# Edits to a minibinder against an SH3 type 3 domain protein

The target is an SH3 type 3 domain protein from Acidaminococcus.

Target sequence: MMKKLGRILAALCCLLGLTFPMERKVEASAAGTIIGTEVRMRKGAGTDTEILGYFENGEKVEVLKSNVNEGRKWYEVSRKDGTLGWVAGEYCRVPEGSLIPSVARLEDRKGRITGTEVRMRSDPNQNGDVLDYFTKGEIVTILDAADGGGLHWTKVQRENGDIGWVASAYCEEL

Starting minibinder: QNALLEQVRRYVAARDFDRAGDAAVELLRQVKGDQEALNRAYEQLGAAFPDHPPYFIQAIDRFEDE

Here is the predicted structure of the unmutated complex.
């Protein structure tokens, strides 16, 4: 009984226009059921990622994305309270035939800067600011990609947290 | 359209990337004061170095350091 209140409240919020625009963005998703006790909720698709919390056995979740890593399937799921996390696929039952987008782990998308004094830019083109310079061999996390100014660009985050764009020719994905 | 752009294309075809880069920098210099022309030049030059992005990026860096 209490498990269904979250769905009713979410529907009422959509109807009343609370917390969201007039229309919720519709994305592909599937129902999932957590199987097991002390099932870890993780930041990413892998055992090398931070444990954010634990699921309850039989907990219903919305399955948003999948990734294959460590020789196993992982799901990104949303709990009824809206909390996002990843779970190993053997602990999340998904109905056969469900359509779940396969995506790369954001935290697993690493790149290496392959040039010296490579510019970090505010935009994926030559017209923004040069924010800083990368060090050759520097490891970054790959966030996005875009085209501009006749080049391909990769959006990255440095270990210090700084975010910027680098010419893709100088960022080798690991 | 531009004689310098045709020069870049010829030097790239000949694999003379030093001269291709020199011509690319000169093309960017000629349009530096006109943002729309500069943006077009970047796109045109990018297309002229399709298999050799580092040589184009090096020309951009030289142009920006001036």

All structures and outcomes here come from comparing computed predictions, and none has been measured.

1. Under Ala3Ser, predicted binding to the target is essentially unaffected. Position 3 sits in a loop at the binder's N-terminus, and neither alanine nor serine makes a lasting contact with the target. The added hydroxyl has no partner across the interface, and the starting design remains the baseline.

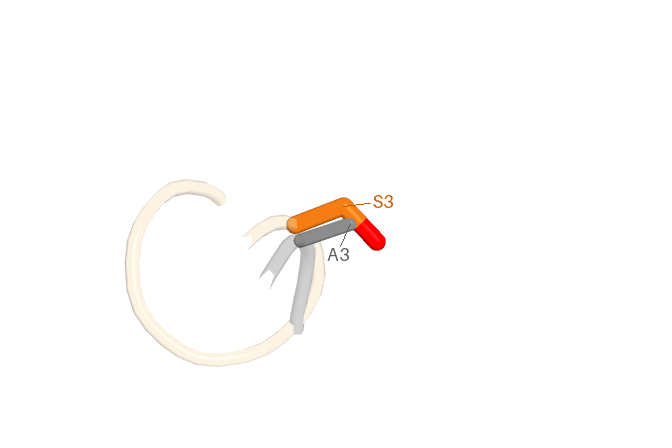
Ala3Ser, with no target residue near enough to draw; in the close-ups the old side chain is gray, the new one orange and target residues blue. Here and below, any dashes link polar atoms that lie close in one sampled model; the text goes by what most predictions agree on, which may be fewer bonds.

2. With Tyr42Leu, Ile57Val and Glu64Leu together, the binder is predicted to bind far more weakly than the baseline. In the baseline, Tyr42 on the binder's helix 3 lies against target Gln126 and Gly149. On helix 4, Ile57 nestles among target Leu151, Ala167 and Tyr170, while Glu64 forms salt bridges with target Arg119 and Arg121. The variant shrinks both packing residues and puts a hydrocarbon where an acid meets arginines. It cannot be placed reliably on the target, so its new contacts are unknown and no one edit can take the blame. The baseline stays.

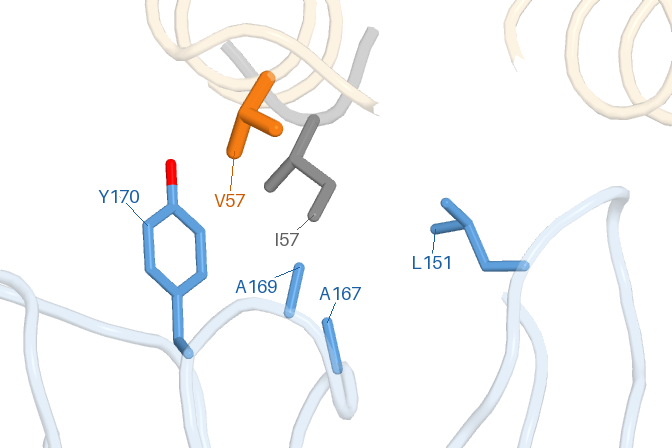
Ile57Val, with the variant laid onto the earlier design's pose, beside target Leu151, Ala167, Ala169 and Tyr170.

3. The predicted affinity conferred by Arg40Lys with Pro54Arg exceeds that of the baseline. Position 40 on helix 3 has no persistent target contact with either residue. Pro54, near the start of helix 4, rests on target Ala169 and Tyr170. Arginine there keeps the Tyr170 contact and adds hydrogen bonds to target Thr114 and the backbone of Ala169, which proline, having no donor, cannot offer. That makes Pro54Arg the likelier source of the gain, although it is not tested alone. Both edits enter the baseline.

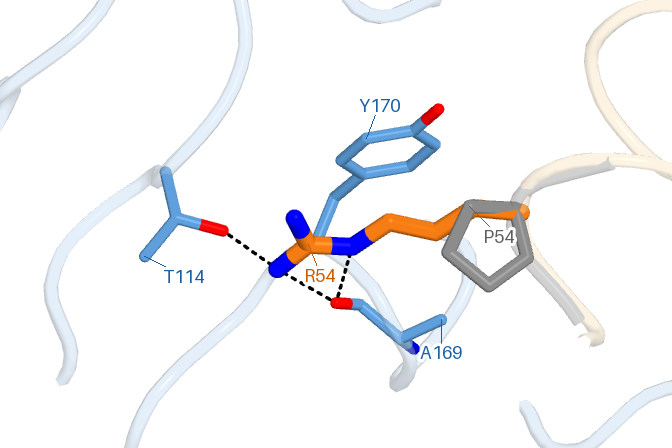
Pro54Arg with target Thr114, Ala169 and Tyr170.

4. Pro53Arg with Ile57Thr, compared with the baseline, is predicted to reduce affinity sharply. The binder's Pro53 sits against target Ala169, next to the Leu151, Ala167 and Tyr170 patch that Ile57 covers. The edits bring a long, charged side chain and a small, polar one to this largely nonpolar surface. No dependable pose emerges, so poorer hydrophobic packing is only an inference, and either edit could be responsible. Neither is kept.

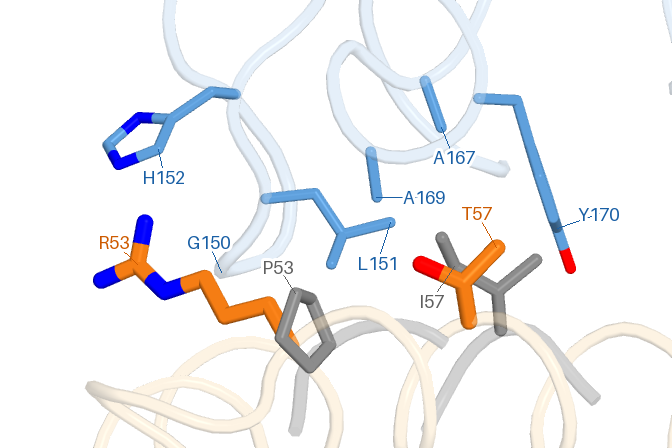
Ile57Thr and Pro53Arg with target Gly150, Leu151, His152, Ala167, Ala169 and Tyr170.

5. With Asp61Gly and Glu64Asp included, the binder is expected to fall far short of the baseline. Asp61 lies against target Arg119 and forms a salt bridge with it, whereas glycine hardly reaches it. Aspartate at 64, a methylene shorter than glutamate, holds target Arg121 but lets go of Arg119. The binder's Phe56 also loses its contact with target Gly150. The likely cost is a loosened grip on Arg119, perhaps compounded by glycine's poor fit in a helix. The baseline is unchanged.

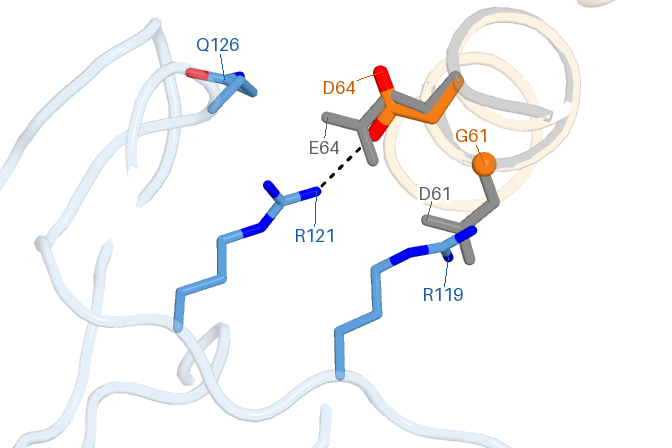
Glu64Asp and Asp61Gly with target Arg119, Arg121 and Gln126.

6. Under Tyr42Glu, Glu43His and Pro53Arg, modelled binding is much worse. The binder's Glu43 normally lies along target Gly149 and hydrogen-bonds to the backbone of that glycine-rich loop, where a carboxylate is a natural acceptor for exposed amides. The variant changes that residue, swaps the neighboring aromatic ring for an acid, and again puts arginine at the position facing target Ala169. Its position on the target is too uncertain to tell these effects apart, and all three edits are dropped.

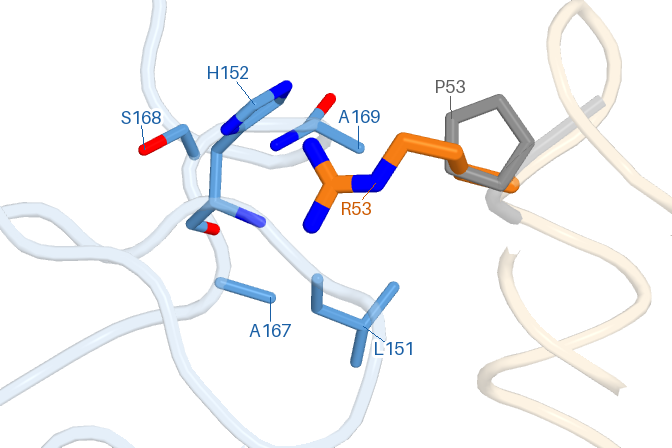
Pro53Arg, with the variant laid onto the earlier design's pose, near target Leu151, His152, Ala167, Ser168 and Ala169.

7. For Glu43Ser, Pro53Phe and Glu64Gln together, predicted binding falls far below that of the baseline. Serine may be too short to reach the target backbone around Gly149, phenylalanine is much bulkier than the proline that meets target Ala169, and glutamine has no charge to offer target Arg119 and Arg121. Each is a plausible liability, but the prediction gives no trustworthy complex in which to check them. The baseline is retained.

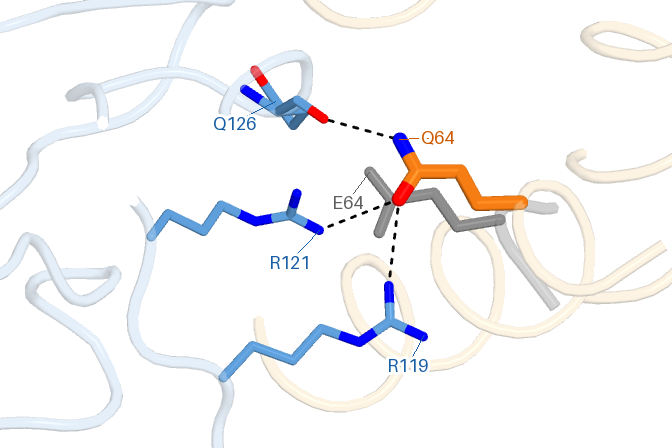
Glu64Gln with target Arg119, Arg121 and Gln126.

8. The computed affinity conferred by Pro50Lys is higher than the baseline's. Position 50 lies in the binder's loop leading into helix 4, and neither residue is in steady contact with the target, so the contacts do not explain the gain. Freeing the backbone from the proline ring might let helix 4 settle better, or the added charge might matter, but both ideas are conjecture. Lys50 is carried forward.

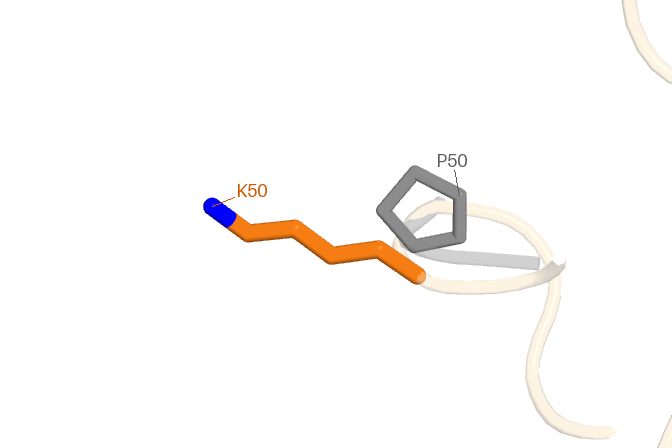
Pro50Lys, with no target residue close enough to be drawn.

9. Ile60Pro is predicted to cut affinity steeply relative to the baseline. The binder's Ile60 leans on target Gln126 from the middle of helix 4, and with proline there the binder has no well-defined pose. Proline lacks the amide hydrogen that a helix needs and tends to kink it. Since this helix carries both the hydrophobic cluster and the acids that meet the target's arginines, the damage probably extends well beyond the Gln126 contact. Isoleucine stays.

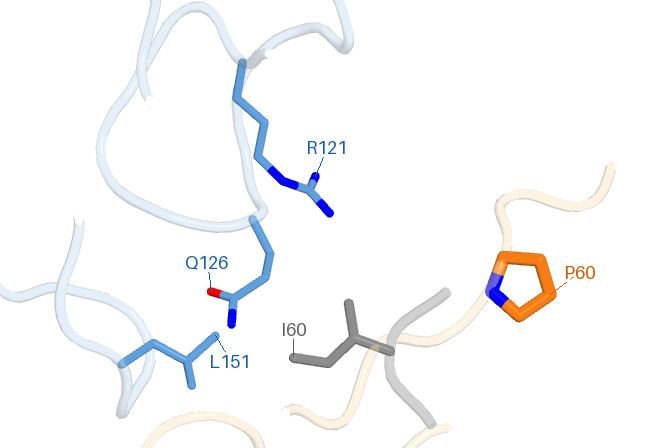
Ile60Pro, with the variant laid onto the earlier design's pose, near target Arg121, Gln126 and Leu151.

10. With Asn2Glu, Ala3Ser and Tyr55Glu in place, the binder is expected to outbind the baseline. Positions 2 and 3 are in the N-terminal loop and position 55 is on helix 4, and none engages the target consistently before or after. Ala3Ser made no clear difference alone, which points toward one or both glutamates. Extra negative charge could suit a site bearing target Arg119 and Arg121, and an acid near the start of a helix can stabilize it, but no direct contact accounts for the result. All three edits join the baseline.

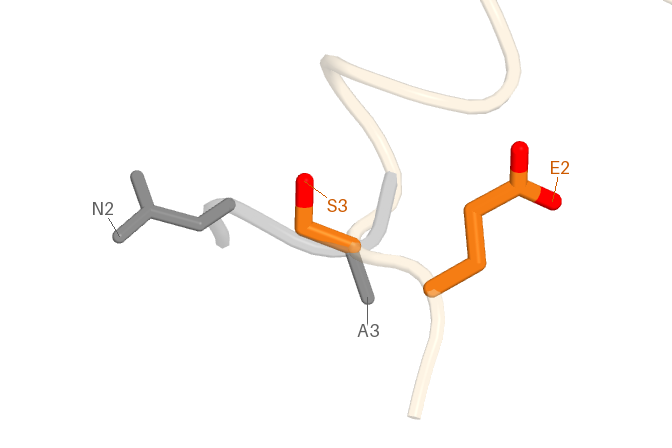
Asn2Glu and Ala3Ser, with the old binder laid onto the new pose and no target residue near enough to draw.

11. Under Tyr42Leu and Glu64Gln, predicted binding is far weaker. Leucine still reaches target Gly149 but loses the tyrosine's contact with Gln126. Glutamine hydrogen-bonds to target Arg119, Arg121 and the backbone of Gln126, so it looks well connected, yet neutral hydrogen bonds have replaced salt bridges. The lost charge pairing, the missing ring or both could explain the drop. The baseline keeps Tyr42 and Glu64.

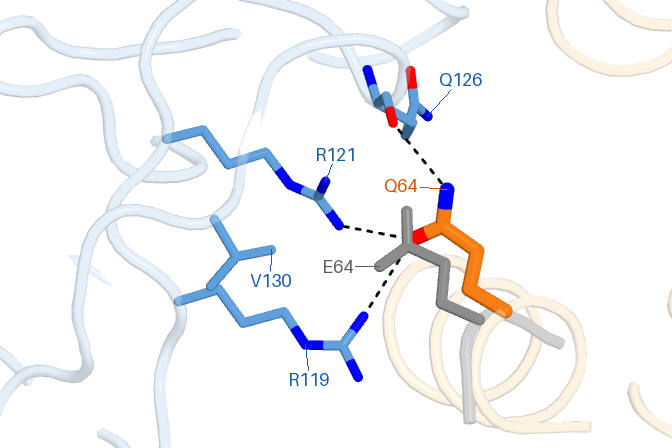
Glu64Gln with target Arg119, Arg121, Gln126 and Val130.

12. The Tyr42Phe variant is predicted to bind less well than the baseline. Phenylalanine lies against target Gln126 and Gly149 just as tyrosine does, so the contacts leave the loss unexplained. The only chemical difference is the hydroxyl, which makes no identified hydrogen bond to the target. It may add a little contact surface, or suit the polar surroundings better than a bare ring does. Tyrosine is retained.

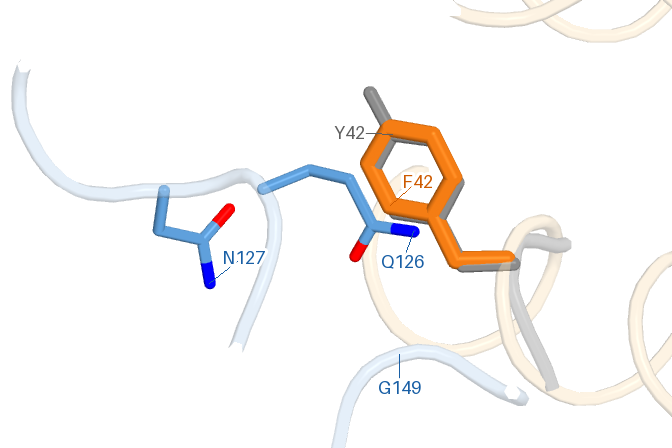
Tyr42Phe with target Gln126, Asn127 and Gly149.

13. The modelled affinity conferred by Phe56Lys trails that of the baseline by a wide margin. The binder's Phe56 covers target Gly150 and Leu151. Glycine leaves the backbone open for a flat ring to lie on, and leucine supplies a hydrophobic partner. A flexible, charged lysine seems a poor match for either, and the variant finds no convincing place on the target. This edit stands alone, so it is direct evidence that the prediction depends on position 56. Phe56 stays.

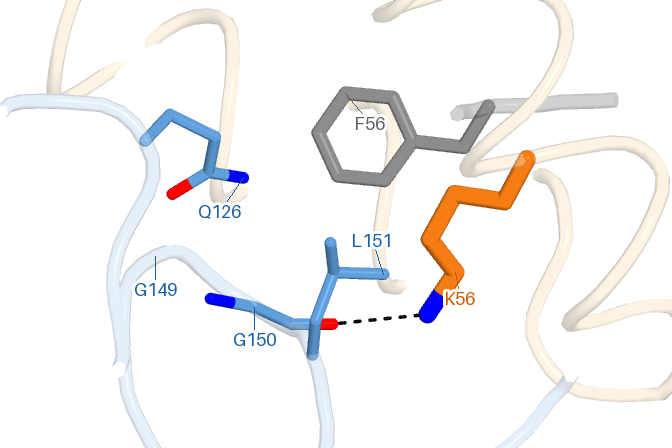
Phe56Lys with target Gln126, Gly149, Gly150 and Leu151.

14. Glu43Lys, Arg54Glu and Phe56Leu, set against the baseline, are predicted to lower affinity greatly. Lysine at 43 loses the hydrogen bond to the backbone of target Gly149 and only brushes Gly150. Glutamate at 54 stays against target Tyr170 but gives up the hydrogen bonds to Thr114 and Ala169. Leucine at 56 leaves target Gly150 and just grazes Leu151. The charge reversals exchange acceptor for donor and donor for acceptor, and leucine lacks the ring's broad face. All three sites lose contact, so the cost cannot be apportioned, and none of the edits is kept.

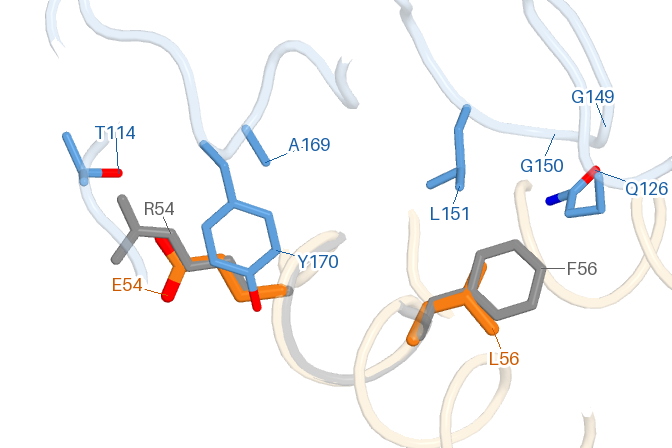
Arg54Glu and Phe56Leu with target Thr114, Gln126, Gly149, Gly150, Leu151, Ala169 and Tyr170.

15. Carrying Gln35Phe, Asn39Asp and Ile57Phe, the binder is expected to underperform the baseline badly. Gln35 and Asn39, a turn apart on helix 3, both hydrogen-bond to target Asn127, and phenylalanine at 35 cannot do so. At 57, a rigid ring may be too large for the space among target Leu151, Ala167 and Tyr170. The pose is unreliable, so these remain suggestions, and the baseline stands. Valine, threonine and phenylalanine at 57 have each accompanied the loss of a defined pose, though always alongside other edits.

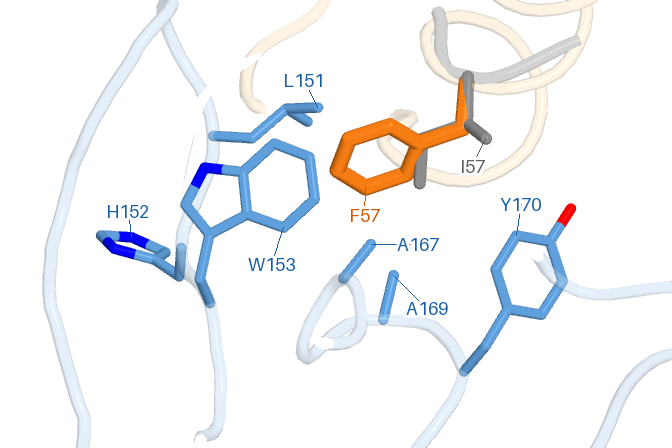
Ile57Phe, with the variant laid onto the earlier design's pose, among target Leu151, His152, Trp153, Ala167, Ala169 and Tyr170.

16. Under Tyr42Phe with Asp65Pro, computed binding is much poorer. Phe42 again keeps the contacts with target Gln126 and Gly149, but proline at 65 removes a salt bridge to target Arg119. Elsewhere, the binder's Asp61 no longer lies snugly against Arg119 and Phe56 slips off target Gly150, although Glu43 gains a hydrogen bond to the Gly150 backbone. Tyr42Phe alone cost less, so Asp65Pro probably adds the rest, through the lost charge or a distorted end of helix 4. Neither edit is adopted.

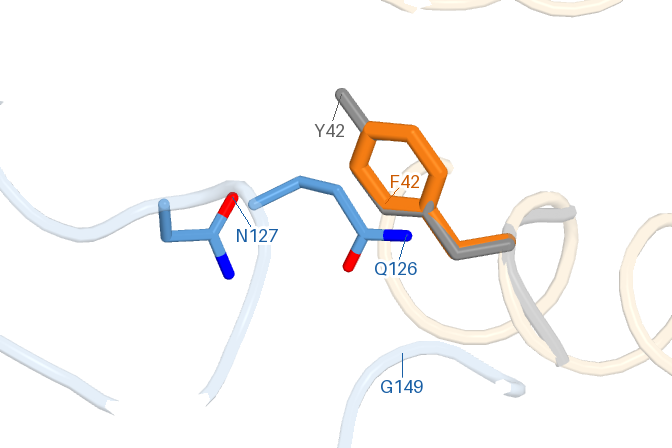
Tyr42Phe, from the variant that also carries Asp65Pro, with target Gln126, Asn127 and Gly149.

17. The variant carrying Tyr42Gln and Ile60Leu is predicted to bind more weakly than the baseline. Glutamine only skims target Gln126, Asn127, Gly149 and Gly150, without the ring's firm packing, and the binder's Gln35 loses its hydrogen bond to Asn127. Leucine at 60 preserves the contact with target Gln126. The visible losses are thus on helix 3, which casts suspicion on Tyr42Gln without clearing Ile60Leu. The baseline is kept.

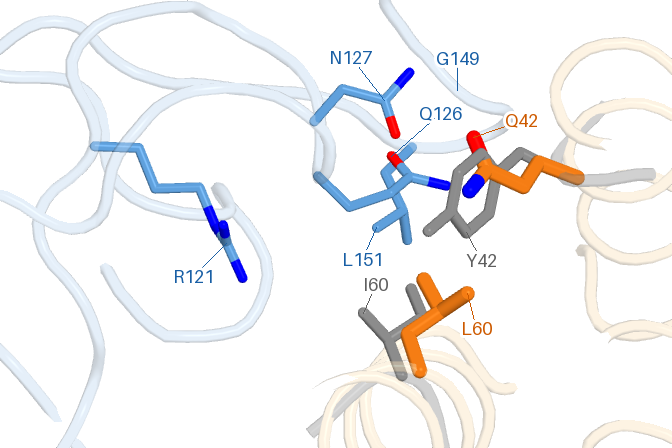
Tyr42Gln and Ile60Leu with target Arg121, Gln126, Asn127, Gly149 and Leu151.

18. The predicted affinity conferred by Asn39Asp about equals that of the baseline. Aspartate has nearly the shape of asparagine and still hydrogen-bonds to target Asn127, whose amide can donate to either. This suggests that the large loss in variant 15 came mainly from the phenylalanines at 35 or 57. With no clear gain, the baseline keeps Asn39.

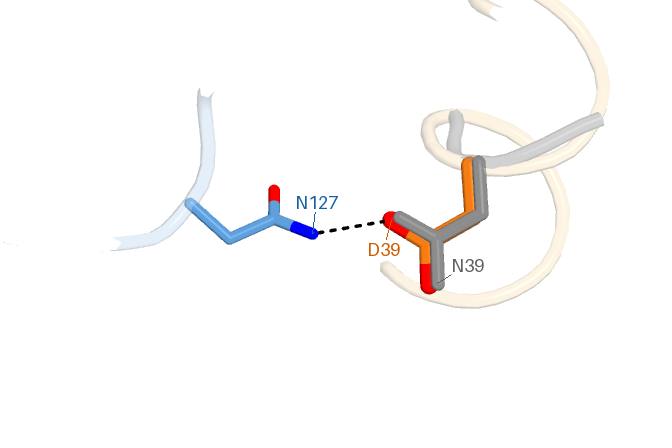
Asn39Asp with target Asn127.

19. Glu64Asp with Asp65Glu, compared with the baseline, is predicted to weaken binding considerably. Asp64 lies against target Arg119 and forms salt bridges with both Arg119 and Arg121, but Glu65 loses its salt bridge and makes only glancing contact with Arg119. Net charge is unchanged, so the placement of the carboxylates appears to matter as well as their presence. The loss at 65 is the visible change for the worse, though the shorter side chain at 64 may contribute. The baseline stays.

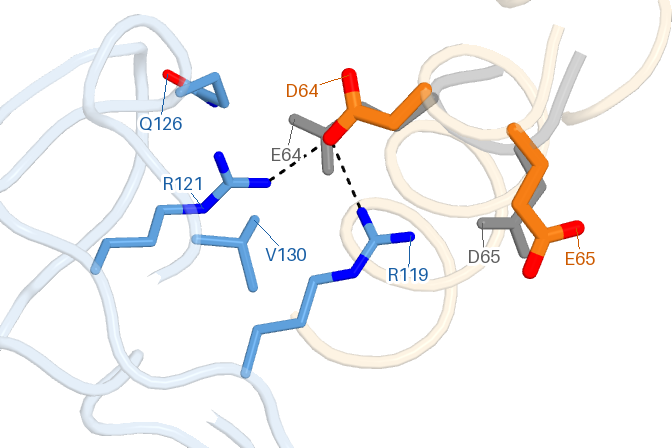
Glu64Asp and Asp65Glu with target Arg119, Arg121, Gln126 and Val130.

The best design overall is variant 10, which carries Asn2Glu, Ala3Ser, Arg40Lys, Pro50Lys, Pro54Arg and Tyr55Glu. It is predicted to bind far better than the starting design, and its interface is modelled with confidence.

Final minibinder: QESLLEQVRRYVAARDFDRAGDAAVELLRQVKGDQEALNKAYEQLGAAFKDHPREFIQAIDRFEDE

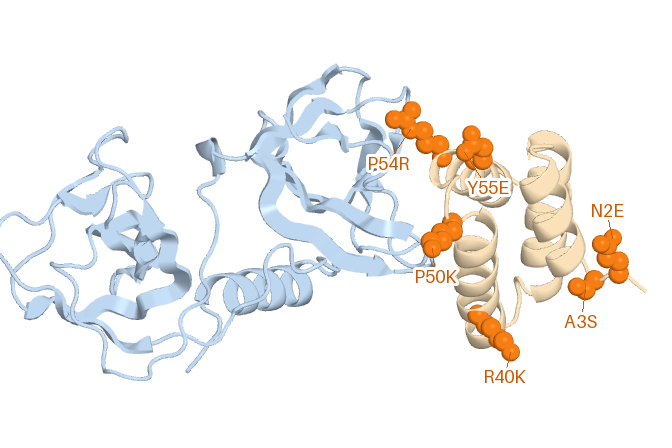
The whole final complex, with the target pale blue, the binder pale orange and the side chains that differ from the start shown as orange spheres.

For this target, the predictions favor an unbroken helix 4 with a hydrophobic cluster near one end and acids near the other. The cluster consists of the binder's Phe56 over target Gly150 and Leu151, Ile57 among Leu151, Ala167 and Tyr170, and a compact Pro53 against Ala169. Beside it, position 54 appears to do best with a long hydrogen-bond donor such as arginine, reaching target Thr114 and the Ala169 backbone. Ile60 supplies a nonpolar contact with target Gln126. The binder's Asp61, Glu64 and Asp65 all pair with target Arg119, and Glu64 also with Arg121, and these side-chain lengths are favored over the alternatives tried.

On helix 3, the predictions prefer tyrosine at 42, even over phenylalanine, to lie against target Gln126 and Gly149. They also favor glutamate at 43 for the Gly149 backbone, and polar residues at 35 and 39 for target Asn127, with asparagine and aspartate about equal at 39.

The clearest things to avoid, on these predictions, are lysine at 56 and proline within helix 4 at 60, and probably at 65. Resizing Ile57, adding bulk at 53, reversing charge at 43 or 54, and neutralizing or shifting the acids also look unfavorable, though that evidence comes from combined edits. Positions outside the interface are worth exploring, since Lys50 and the set of Glu2, Ser3 and Glu55 improve predicted binding without any steady contact with the target.